# Minibinder mutants against an anti-sigma factor antagonist

The target is an anti-sigma factor antagonist from Actinomycetes.

Target sequence: MSQARLSVSRYTTPDGVHVVVLAGDIDHTTAGTFRQALTAPDGSAPRAVVDFGDVTFMDSSGINVLVAANNTARSRDGWLRLARTPTPVLALLRIVGLDDVAPLYPTVEDAFAPQLAT

Starting binder and first template: SLNLSPEERRILLGILEWAYPFYEELGKEKVERMIEAGASEEDIEQVIKDSNDVLEILKTIIEILQ

Folding the sequences together gives this model.
Amino acid sequence: MSQARLSVSRYTTPDGVHVVVLAGDIDHTTAGTFRQALTAPDGSAPRAVVDFGDVTFMDSSGINVLVAANNTARSRDGWLRLARTPTPVLALLRIVGLDDVAPLYPTVEDAFAPQLAT
Amino acid sequence: SLNLSPEERRILLGILEWAYPFYEELGKEKVERMIEAGASEEDIEQVIKDSNDVLEILKTIIEILQ
Repeated sequence: MSQARLSVSRYTTPDGVHVVVLAGDIDHTTAGTFRQALTAPDGSAPRAVVDFGDVTFMDSSGINVLVAANNTARSRDGWLRLARTPTPVLALLRIVGLDDVAPLYPTVEDAFAPQLAT
Repeated sequence: SLNLSPEERRILLGILEWAYPFYEELGKEKVERMIEAGASEEDIEQVIKDSNDVLEILKTIIEILQ
């Protein structure tokens, strides 16, 4: 019935950062898949970078998932960082106050930099 | 935002005025893909609504910054 219009793949850096790579569309039909991709399976504090480089569409349902996921990460002393966000989405995320949600980075590598500076 | 310098306001307004028509076109292309893929009318209508939520936020902020 419903085709997988959002693909999720993951890898973990040597430093233990989970990189969640998304491709396709984020809308109400894929919001559950997106939410699940951002959830740590064992309930541990997430340390995650979300790579939007191959995301072709995102609407308010996806923004709501991001806000909720970031609130959860922060409440568990984890963090969520966003990389390669398309410019219209980036502008929107900054305007709705995502400086309380997740730092935004042009590349996945840049999202690791604050970690290395410590 | 009320905390922006005049230069920051001009730059942000320029970005948003570019982003609005770009996002509007993305939404149309998304609906076209849904139609071609045989998505239900209900799913298409919901995406239109959720896409319009984004456009309304962008429009409101553009109006505030003008």

Every structure and every effect on binding described here comes from computation, not from experiment.

## 1. Asp50→Asn

Asp50, in the binder's second helix, hydrogen-bonds to target Ser60 and rests against target Asp59, a like charge. If Asp50→Asn is introduced, binding is predicted to stay about the same, and the template is kept.

Asn50 still touches Asp59 but gives up the hydrogen bonds to Ser60. Relief from charge repulsion may roughly offset that loss.

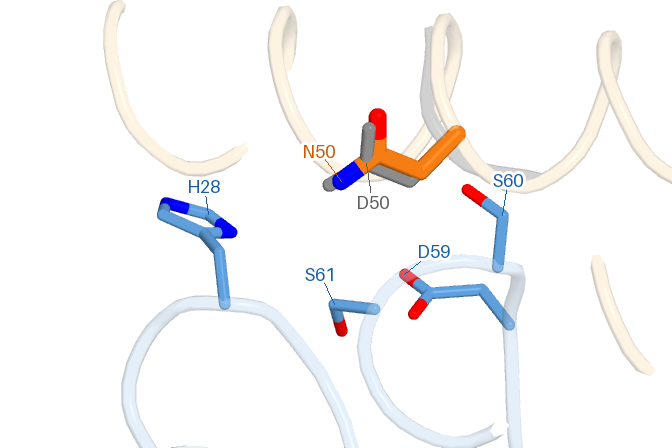
Asp50→Asn, with the old side chain in gray, the new one in orange, and target His28, Asp59, Ser60 and Ser61 in blue. In every panel, a dashed line is a polar contact in that particular model; only those that persist from model to model count as bonds in the text.

## 2. Gly27→Tyr and Asp43→Thr

Gly27, in the binder's first helix, grazes target Phe57. Asp43, in the second, hydrogen-bonds to target His28 and also lies against Thr29. Together, Gly27→Tyr and Asp43→Thr make predicted binding far weaker, and neither is kept.

The mutant has no reliable modelled position on the target. A tyrosine ring may not fit where glycine sits, or threonine may be a poor partner for His28, but the effects cannot be separated.

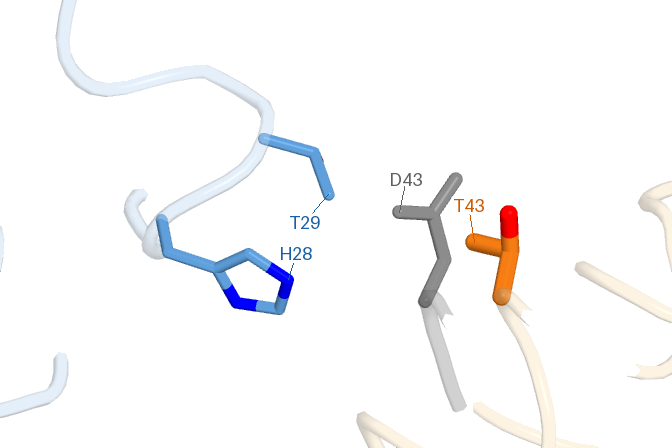
Asp43→Thr beside target His28 and Thr29.

## 3. Lys30→Phe

Lys30, in the binder's first helix, forms salt bridges with Asp25 and Asp27 in a target loop and leans on target Phe57. Introducing Lys30→Phe is expected to lower binding sharply, so lysine stays.

No trustworthy bound arrangement emerges. Phenylalanine removes a like charge near target Arg5, but it cannot pair with the aspartates, which probably matters much more.

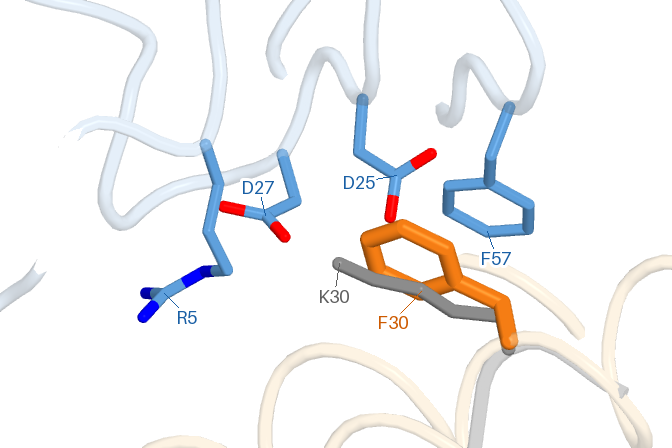
Lys30→Phe laid onto the template's pose, with target Arg5, Asp25, Asp27 and Phe57.

## 4. Leu26→Tyr

Binder Leu26, a helical turn from Lys30, only brushes target Thr56 and Phe57. Carrying Leu26→Tyr, the modelled complex appears far less stable than the template's, and the mutation is dropped.

The binder's placement is too uncertain to assign new contacts. A long, rigid ring with a polar tip may be hard to accommodate here without disturbing its neighbors.

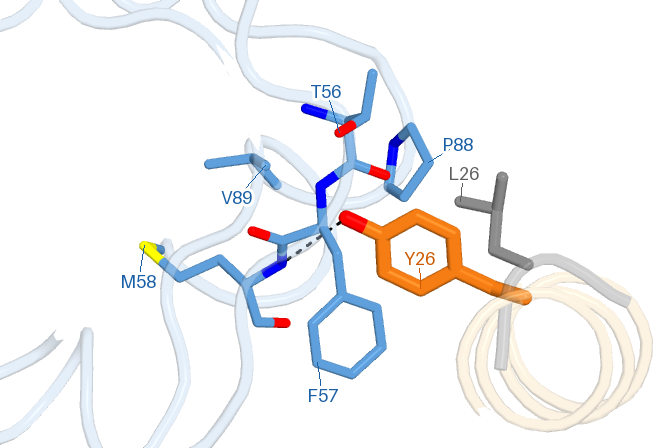
Leu26→Tyr among target Thr56, Phe57, Met58, Pro88 and Val89.

## 5. Arg33→Asn and Asp50→Ser

Binder Arg33 forms a salt bridge with target Asp25, while binder Asp50 meets target Asp59 and Ser60. If Arg33→Asn and Asp50→Ser are introduced, binding is predicted to weaken greatly. The template is unchanged.

This mutant finds no convincing pose. Asparagine is short and neutral and cannot reproduce the arginine's charge pairing, which is a plausible cause, although the serine may also contribute.

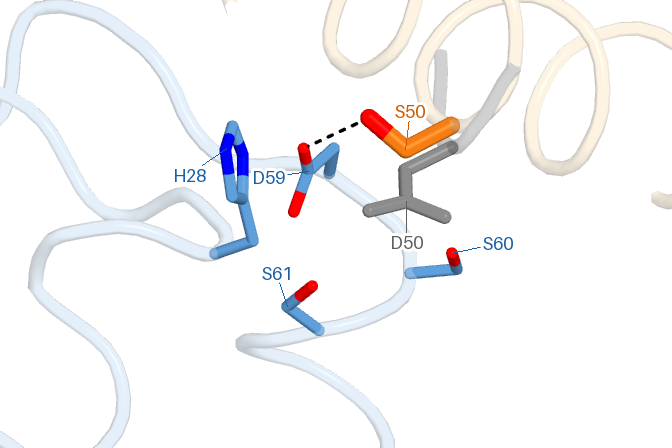
Asp50→Ser near target His28, Asp59, Ser60 and Ser61.

## 6. Lys30→Val and Asp43→Thr

Binder Lys30 pairs with target Asp25 and Asp27, and binder Asp43 holds the adjoining target His28 and Thr29. Lys30→Val with Asp43→Thr makes computed binding much weaker, and both are discarded.

The complex cannot be modelled with confidence. Each mutation removes a charged partner of the same target loop, so the binder probably loses its polar grip there, though the share of each is unknown.

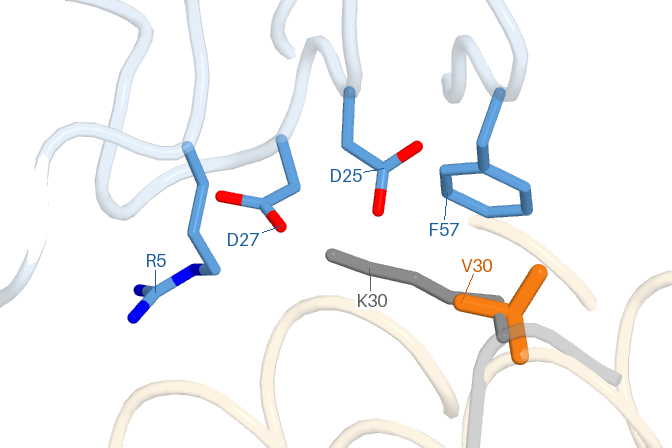
Lys30→Val overlaid on the template's pose, with target Arg5, Asp25, Asp27 and Phe57.

## 7. Ile11→Glu

Ile11 lies early in the binder's first helix and has no lasting contact with the target. Introducing Ile11→Glu is predicted to raise binding greatly, and this mutant becomes the template.

Glu11 makes no persistent contact in this model either, while binder Leu26 settles against target Phe57. These contacts do not explain so large a gain.

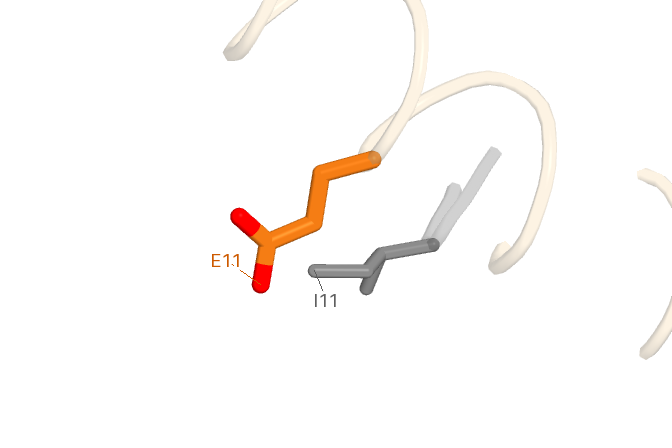
Ile11→Glu, with no target residue close enough to be drawn.

## 8. Phe22→Val

Phe22, in the binder's first helix, rests on Pro88 in a target helix. Carrying Phe22→Val, the modelled complex appears less stable than that of the Glu11 template, which is retained.

Val22 has no steady hold on the target. Binder Leu26 also leaves target Phe57, and binder Leu58 leaves target Leu92. As this template sits, valine seems too short to reach Pro88.

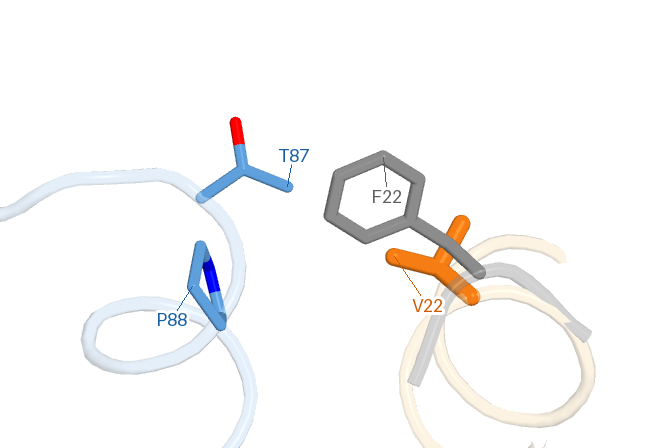
Phe22→Val next to target Thr87 and Pro88.

## 9. Phe22→Val and Ser51→Val

Binder Phe22 covers target Pro88, and Ser51, in the second helix, skims target Phe57 and Asp59. If Phe22→Val and Ser51→Val are introduced together, binding is expected to weaken. Neither is carried forward from this mutant.

Val51 packs against Phe57 and binder Leu26 reaches Pro88, but Val22 again lacks a stable contact. Binder Val47 loses Phe57, and hydrogen bonds from binder Asp50 and Asp53 to target Ser60 are lost. The added nonpolar contact appears to come at the expense of existing ones.

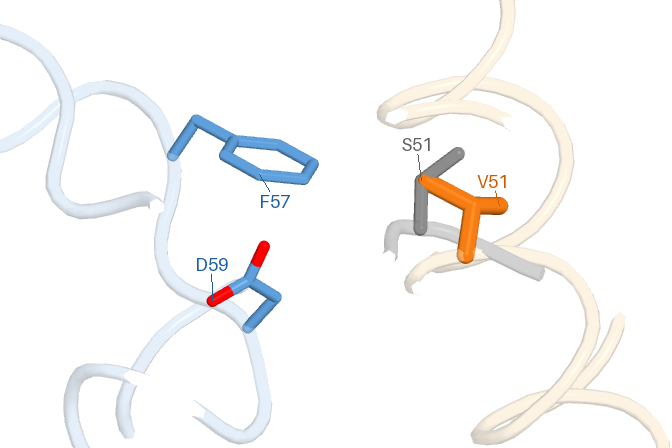
Ser51→Val beside target Phe57 and Asp59.

## 10. Val47→Thr and Asp50→Asn

On the binder's second helix, Val47 sits against target Asp27 and Phe57, and Asp50 against target Asp59 and Ser60. Val47→Thr with Asp50→Asn makes predicted binding far weaker, so the template stands.

Thr47 keeps only Phe57, Asn50 keeps only Asp59, and binder Leu26 slips off Phe57. Asp50→Asn alone changes little in the starting binder, which casts suspicion on the hydroxyl that replaces a methyl at position 47. The template differs, however, and Thr47 is not tested alone.

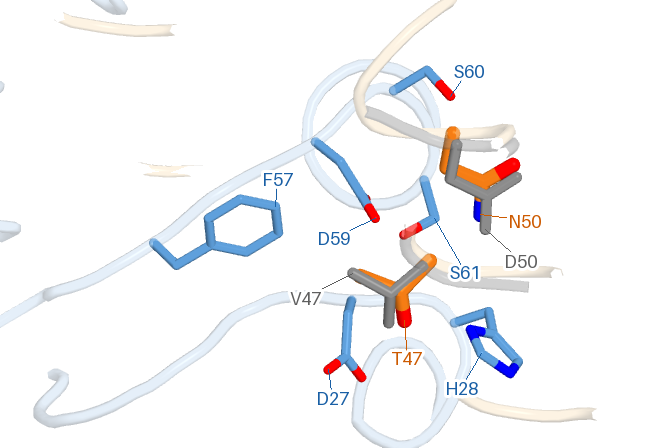
Val47→Thr and Asp50→Asn with target Asp27, His28, Phe57, Asp59 and Ser60.

## 11. Lys30→Leu

Binder Lys30 offers its charged tip to target Asp25 and Asp27 while lying against target Phe57. Introducing Lys30→Leu is predicted to lower binding severely, and lysine is retained.

No dependable pose results. Leucine can mimic the nonpolar stem of lysine but not its charge. With aromatic and aliphatic replacements faring alike, the missing salt bridges are the likeliest cause.

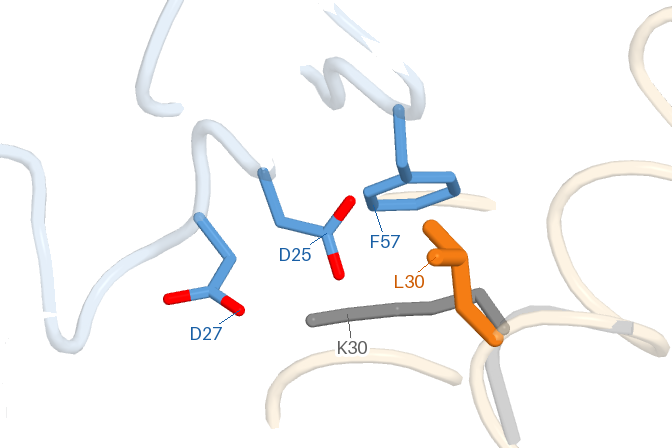
Lys30→Leu placed on the template's pose, with target Asp25, Asp27 and Phe57.

## 12. Ile15→Trp and Val47→Asn

Ile15, in the binder's first helix, lightly touches target Ala91, and binder Val47 contacts target Asp27 and Phe57. Carrying Ile15→Trp and Val47→Asn, the computed complex appears much less stable than the template's, and the pair is dropped.

Trp15 spreads over target Ala91, Arg94 and Ile95, while Asn47 makes only glancing contacts. Binder Phe22 and Leu26 gain packing on the target helix, but binder Leu16 loses Ile95, and hydrogen bonds to target Ser60 break. A polar residue at 47 may loosen the second helix, or the bulky tryptophan may tilt the binder.

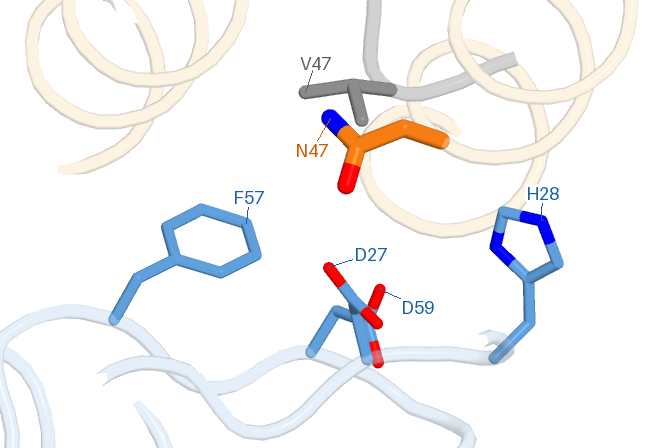
Val47→Asn among target Asp27, His28, Phe57 and Asp59.

## 13. Asp50→Thr

Binder Asp50 hydrogen-bonds to target Ser60 beside the negative charge of target Asp59. If Asp50→Thr is introduced, binding is predicted to fall steeply, so aspartate stays.

Thr50 gains a hydrogen bond to Asp59, but neither it nor binder Asp53 bonds to Ser60. Asparagine at 50 also gives up Ser60 at little cost in the starting binder, so that loss is an incomplete explanation. The branching of threonine next to the backbone may suit this helical site poorly.

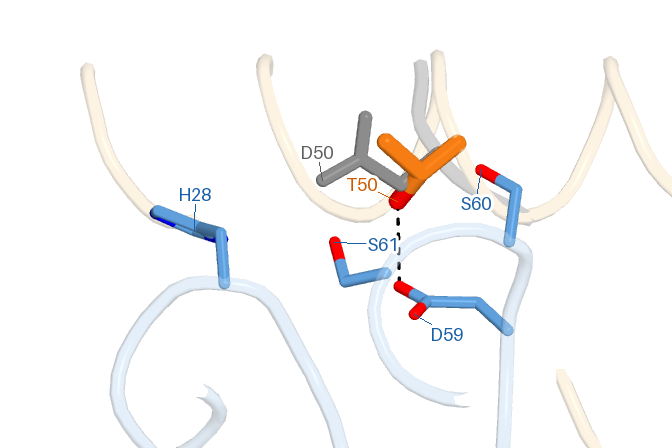
Asp50→Thr with target His28, Asp59, Ser60 and Ser61.

## 14. Ser1→Tyr and Leu26→Tyr

Ser1, at the binder's N-terminus, has no regular target contact, and binder Leu26 rests on target Phe57 in this template. Ser1→Tyr with Leu26→Tyr makes modelled binding weaker, and neither is adopted.

Tyr1 hydrogen-bonds to the backbone of target Ile95. Tyr26 keeps Phe57 and bonds to target Asp25 and Thr56. However, binder Lys30 loses its packing on Asp25, binder Val47 leaves Phe57, and the bond between the backbones of binder Asp50 and target Ser60 opens. Tyr26 may crowd its neighbors, although an effect of Tyr1 cannot be excluded.

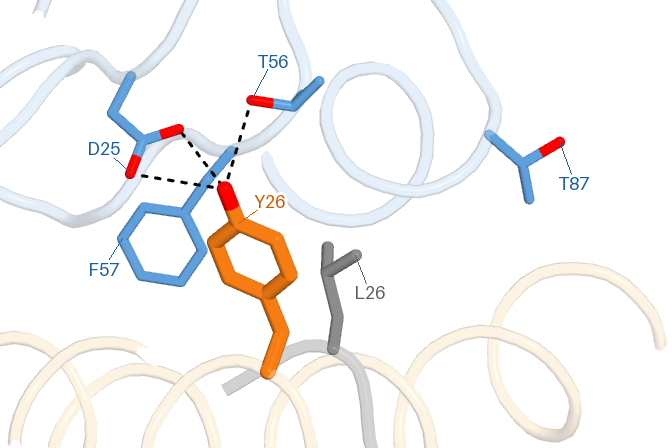
Leu26→Tyr near target Asp25, Thr56, Phe57 and Thr87.

## 15. Leu16→Ala and Ile61→Ala

Leu16, in the binder's first helix, touches target Ile95. Ile61, late in the second, has no steady target contact in this template. Introducing Leu16→Ala and Ile61→Ala is expected to raise binding, and the mutant becomes the template, with Glu11 still in place.

Both alanines contact Ile95, as does binder Ile15, and binder Trp18 reaches target Ala91. Binder Tyr23 moves its hydrogen bond from the backbone of target Met58 to that of Pro88, while some packing on target Asp25 and Phe57 is lost. Smaller side chains probably let the target helix nestle closer, but neither alanine can be credited alone.

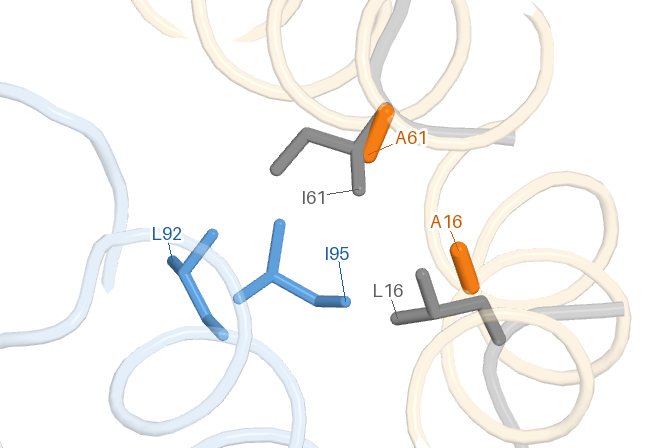
Leu16→Ala and Ile61→Ala beside target Leu92 and Ile95.

## 16. Phe22→Ile and Ala61→Ile

Binder Phe22 lies on target Pro88, and binder Ala61 on target Ile95. Carrying Phe22→Ile and Ala61→Ile, the predicted complex appears about as stable as the template's, so the template is kept.

Each isoleucine keeps its predecessor's partner. Binder Leu26 gains Pro88 and binder Tyr23 bonds to the backbone of target Val89, whereas binder Leu12 and Ala16 lose Ile95. Gains around Pro88 may balance losses around Ile95.

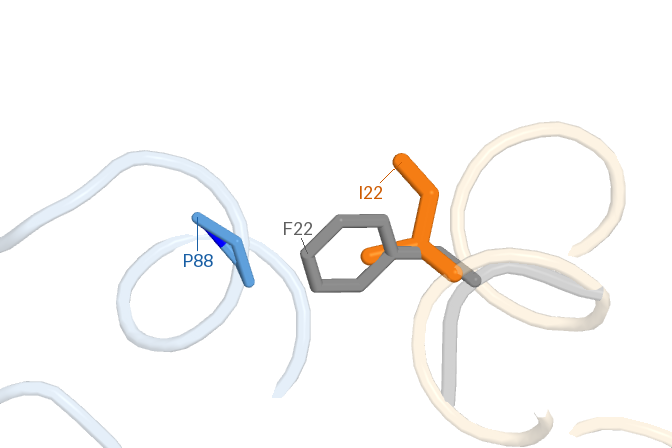
Phe22→Ile next to target Pro88.

## 17. Ala16→Trp

Binder Ala16 sits directly against target Ile95. Ala16→Trp makes predicted binding far weaker, and alanine stays.

Trp16 still touches Ile95, and binder Ile57 joins it, but binder Leu12 and Ile15 lose that residue. A salt bridge that the template forms between binder Glu11 and target Arg94 also disappears. The large indole probably props the first helix away from the target.

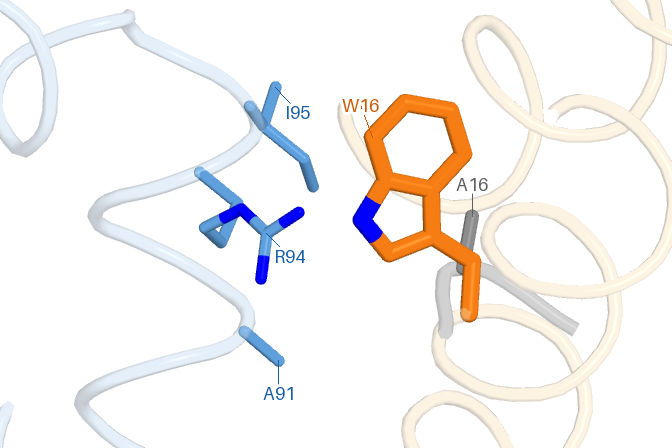
Ala16→Trp with target Ala91, Arg94 and Ile95.

## 18. Phe22→Val

In the template carrying Glu11, Ala16 and Ala61, binder Phe22 still contacts target Pro88. Introducing Phe22→Val is predicted to raise binding, and the mutant becomes the template.

This time Val22 reaches Pro88. Binder Leu26 joins it there, binder Tyr23 adds a hydrogen bond to the backbone of target Val89, and binder Val54 meets target Ser60, although binder Asp50 and Asp53 lose hydrogen bonds to that serine. The contrast with mutant 8 suggests that the alanines reseat the binder so that a smaller side chain now fits.

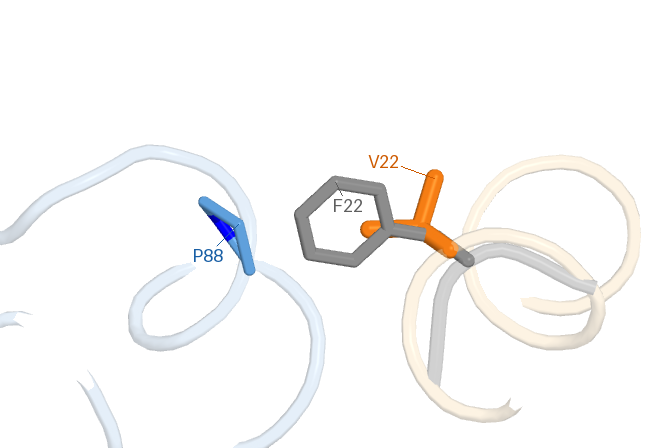
Phe22→Val beside target Pro88.

## The highest-ranked design

Mutant 18 is the best of the series, combining Ile11→Glu, Leu16→Ala, Phe22→Val and Ile61→Ala. Its predicted binding is far stronger than the starting binder's, and its interface is modelled with confidence.

Final sequence: SLNLSPEERRELLGIAEWAYPVYEELGKEKVERMIEAGASEEDIEQVIKDSNDVLEILKTAIEILQ

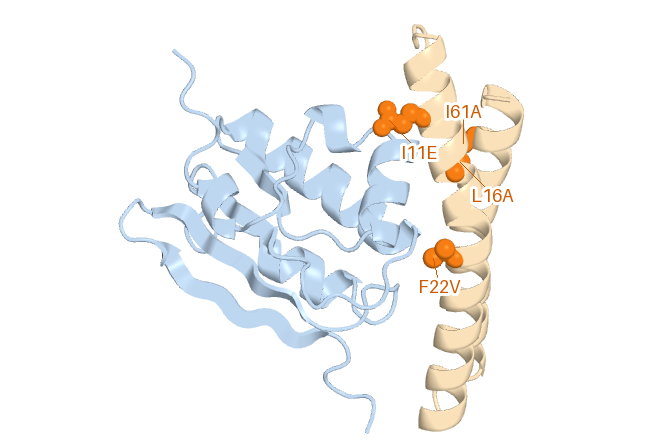
The whole final complex, with the target in pale blue, the binder in pale orange, and side chains that differ from the start as orange spheres.

## What this target wants from a binder

Along the target loop from Asp25 to Thr29, the predictions favor charged partners: binder Lys30 for Asp25 and Asp27, Arg33 for Asp25, and Asp43 for His28. The evidence is firmest for Lys30, since the others change only in double mutants. Nearby, they favor the aliphatic binder residues Leu26 and Val47. Binder position 50 does well with aspartate despite the like charge of target Asp59, and tolerates asparagine in the starting binder.

Along the target helix from Thr87 to Val96, they favor a close, mostly nonpolar fit. Binder Trp18, Val22, Tyr23 and Leu26 surround target Pro88, with the tyrosine bonding to the target backbone. Binder Leu12, Ile15, Ala16 and Leu58 enclose target Ile95, and Glu11 pairs with target Arg94. Size preferences here are coupled, as valine at 22 is favored only with the alanines at 16 and 61.

The predictions argue against nonpolar residues at binder position 30, tryptophan at 16, tyrosine at 26, threonine at 50 and, less certainly, polar residues at 47. A larger side chain that adds contacts of its own often costs its neighbors theirs.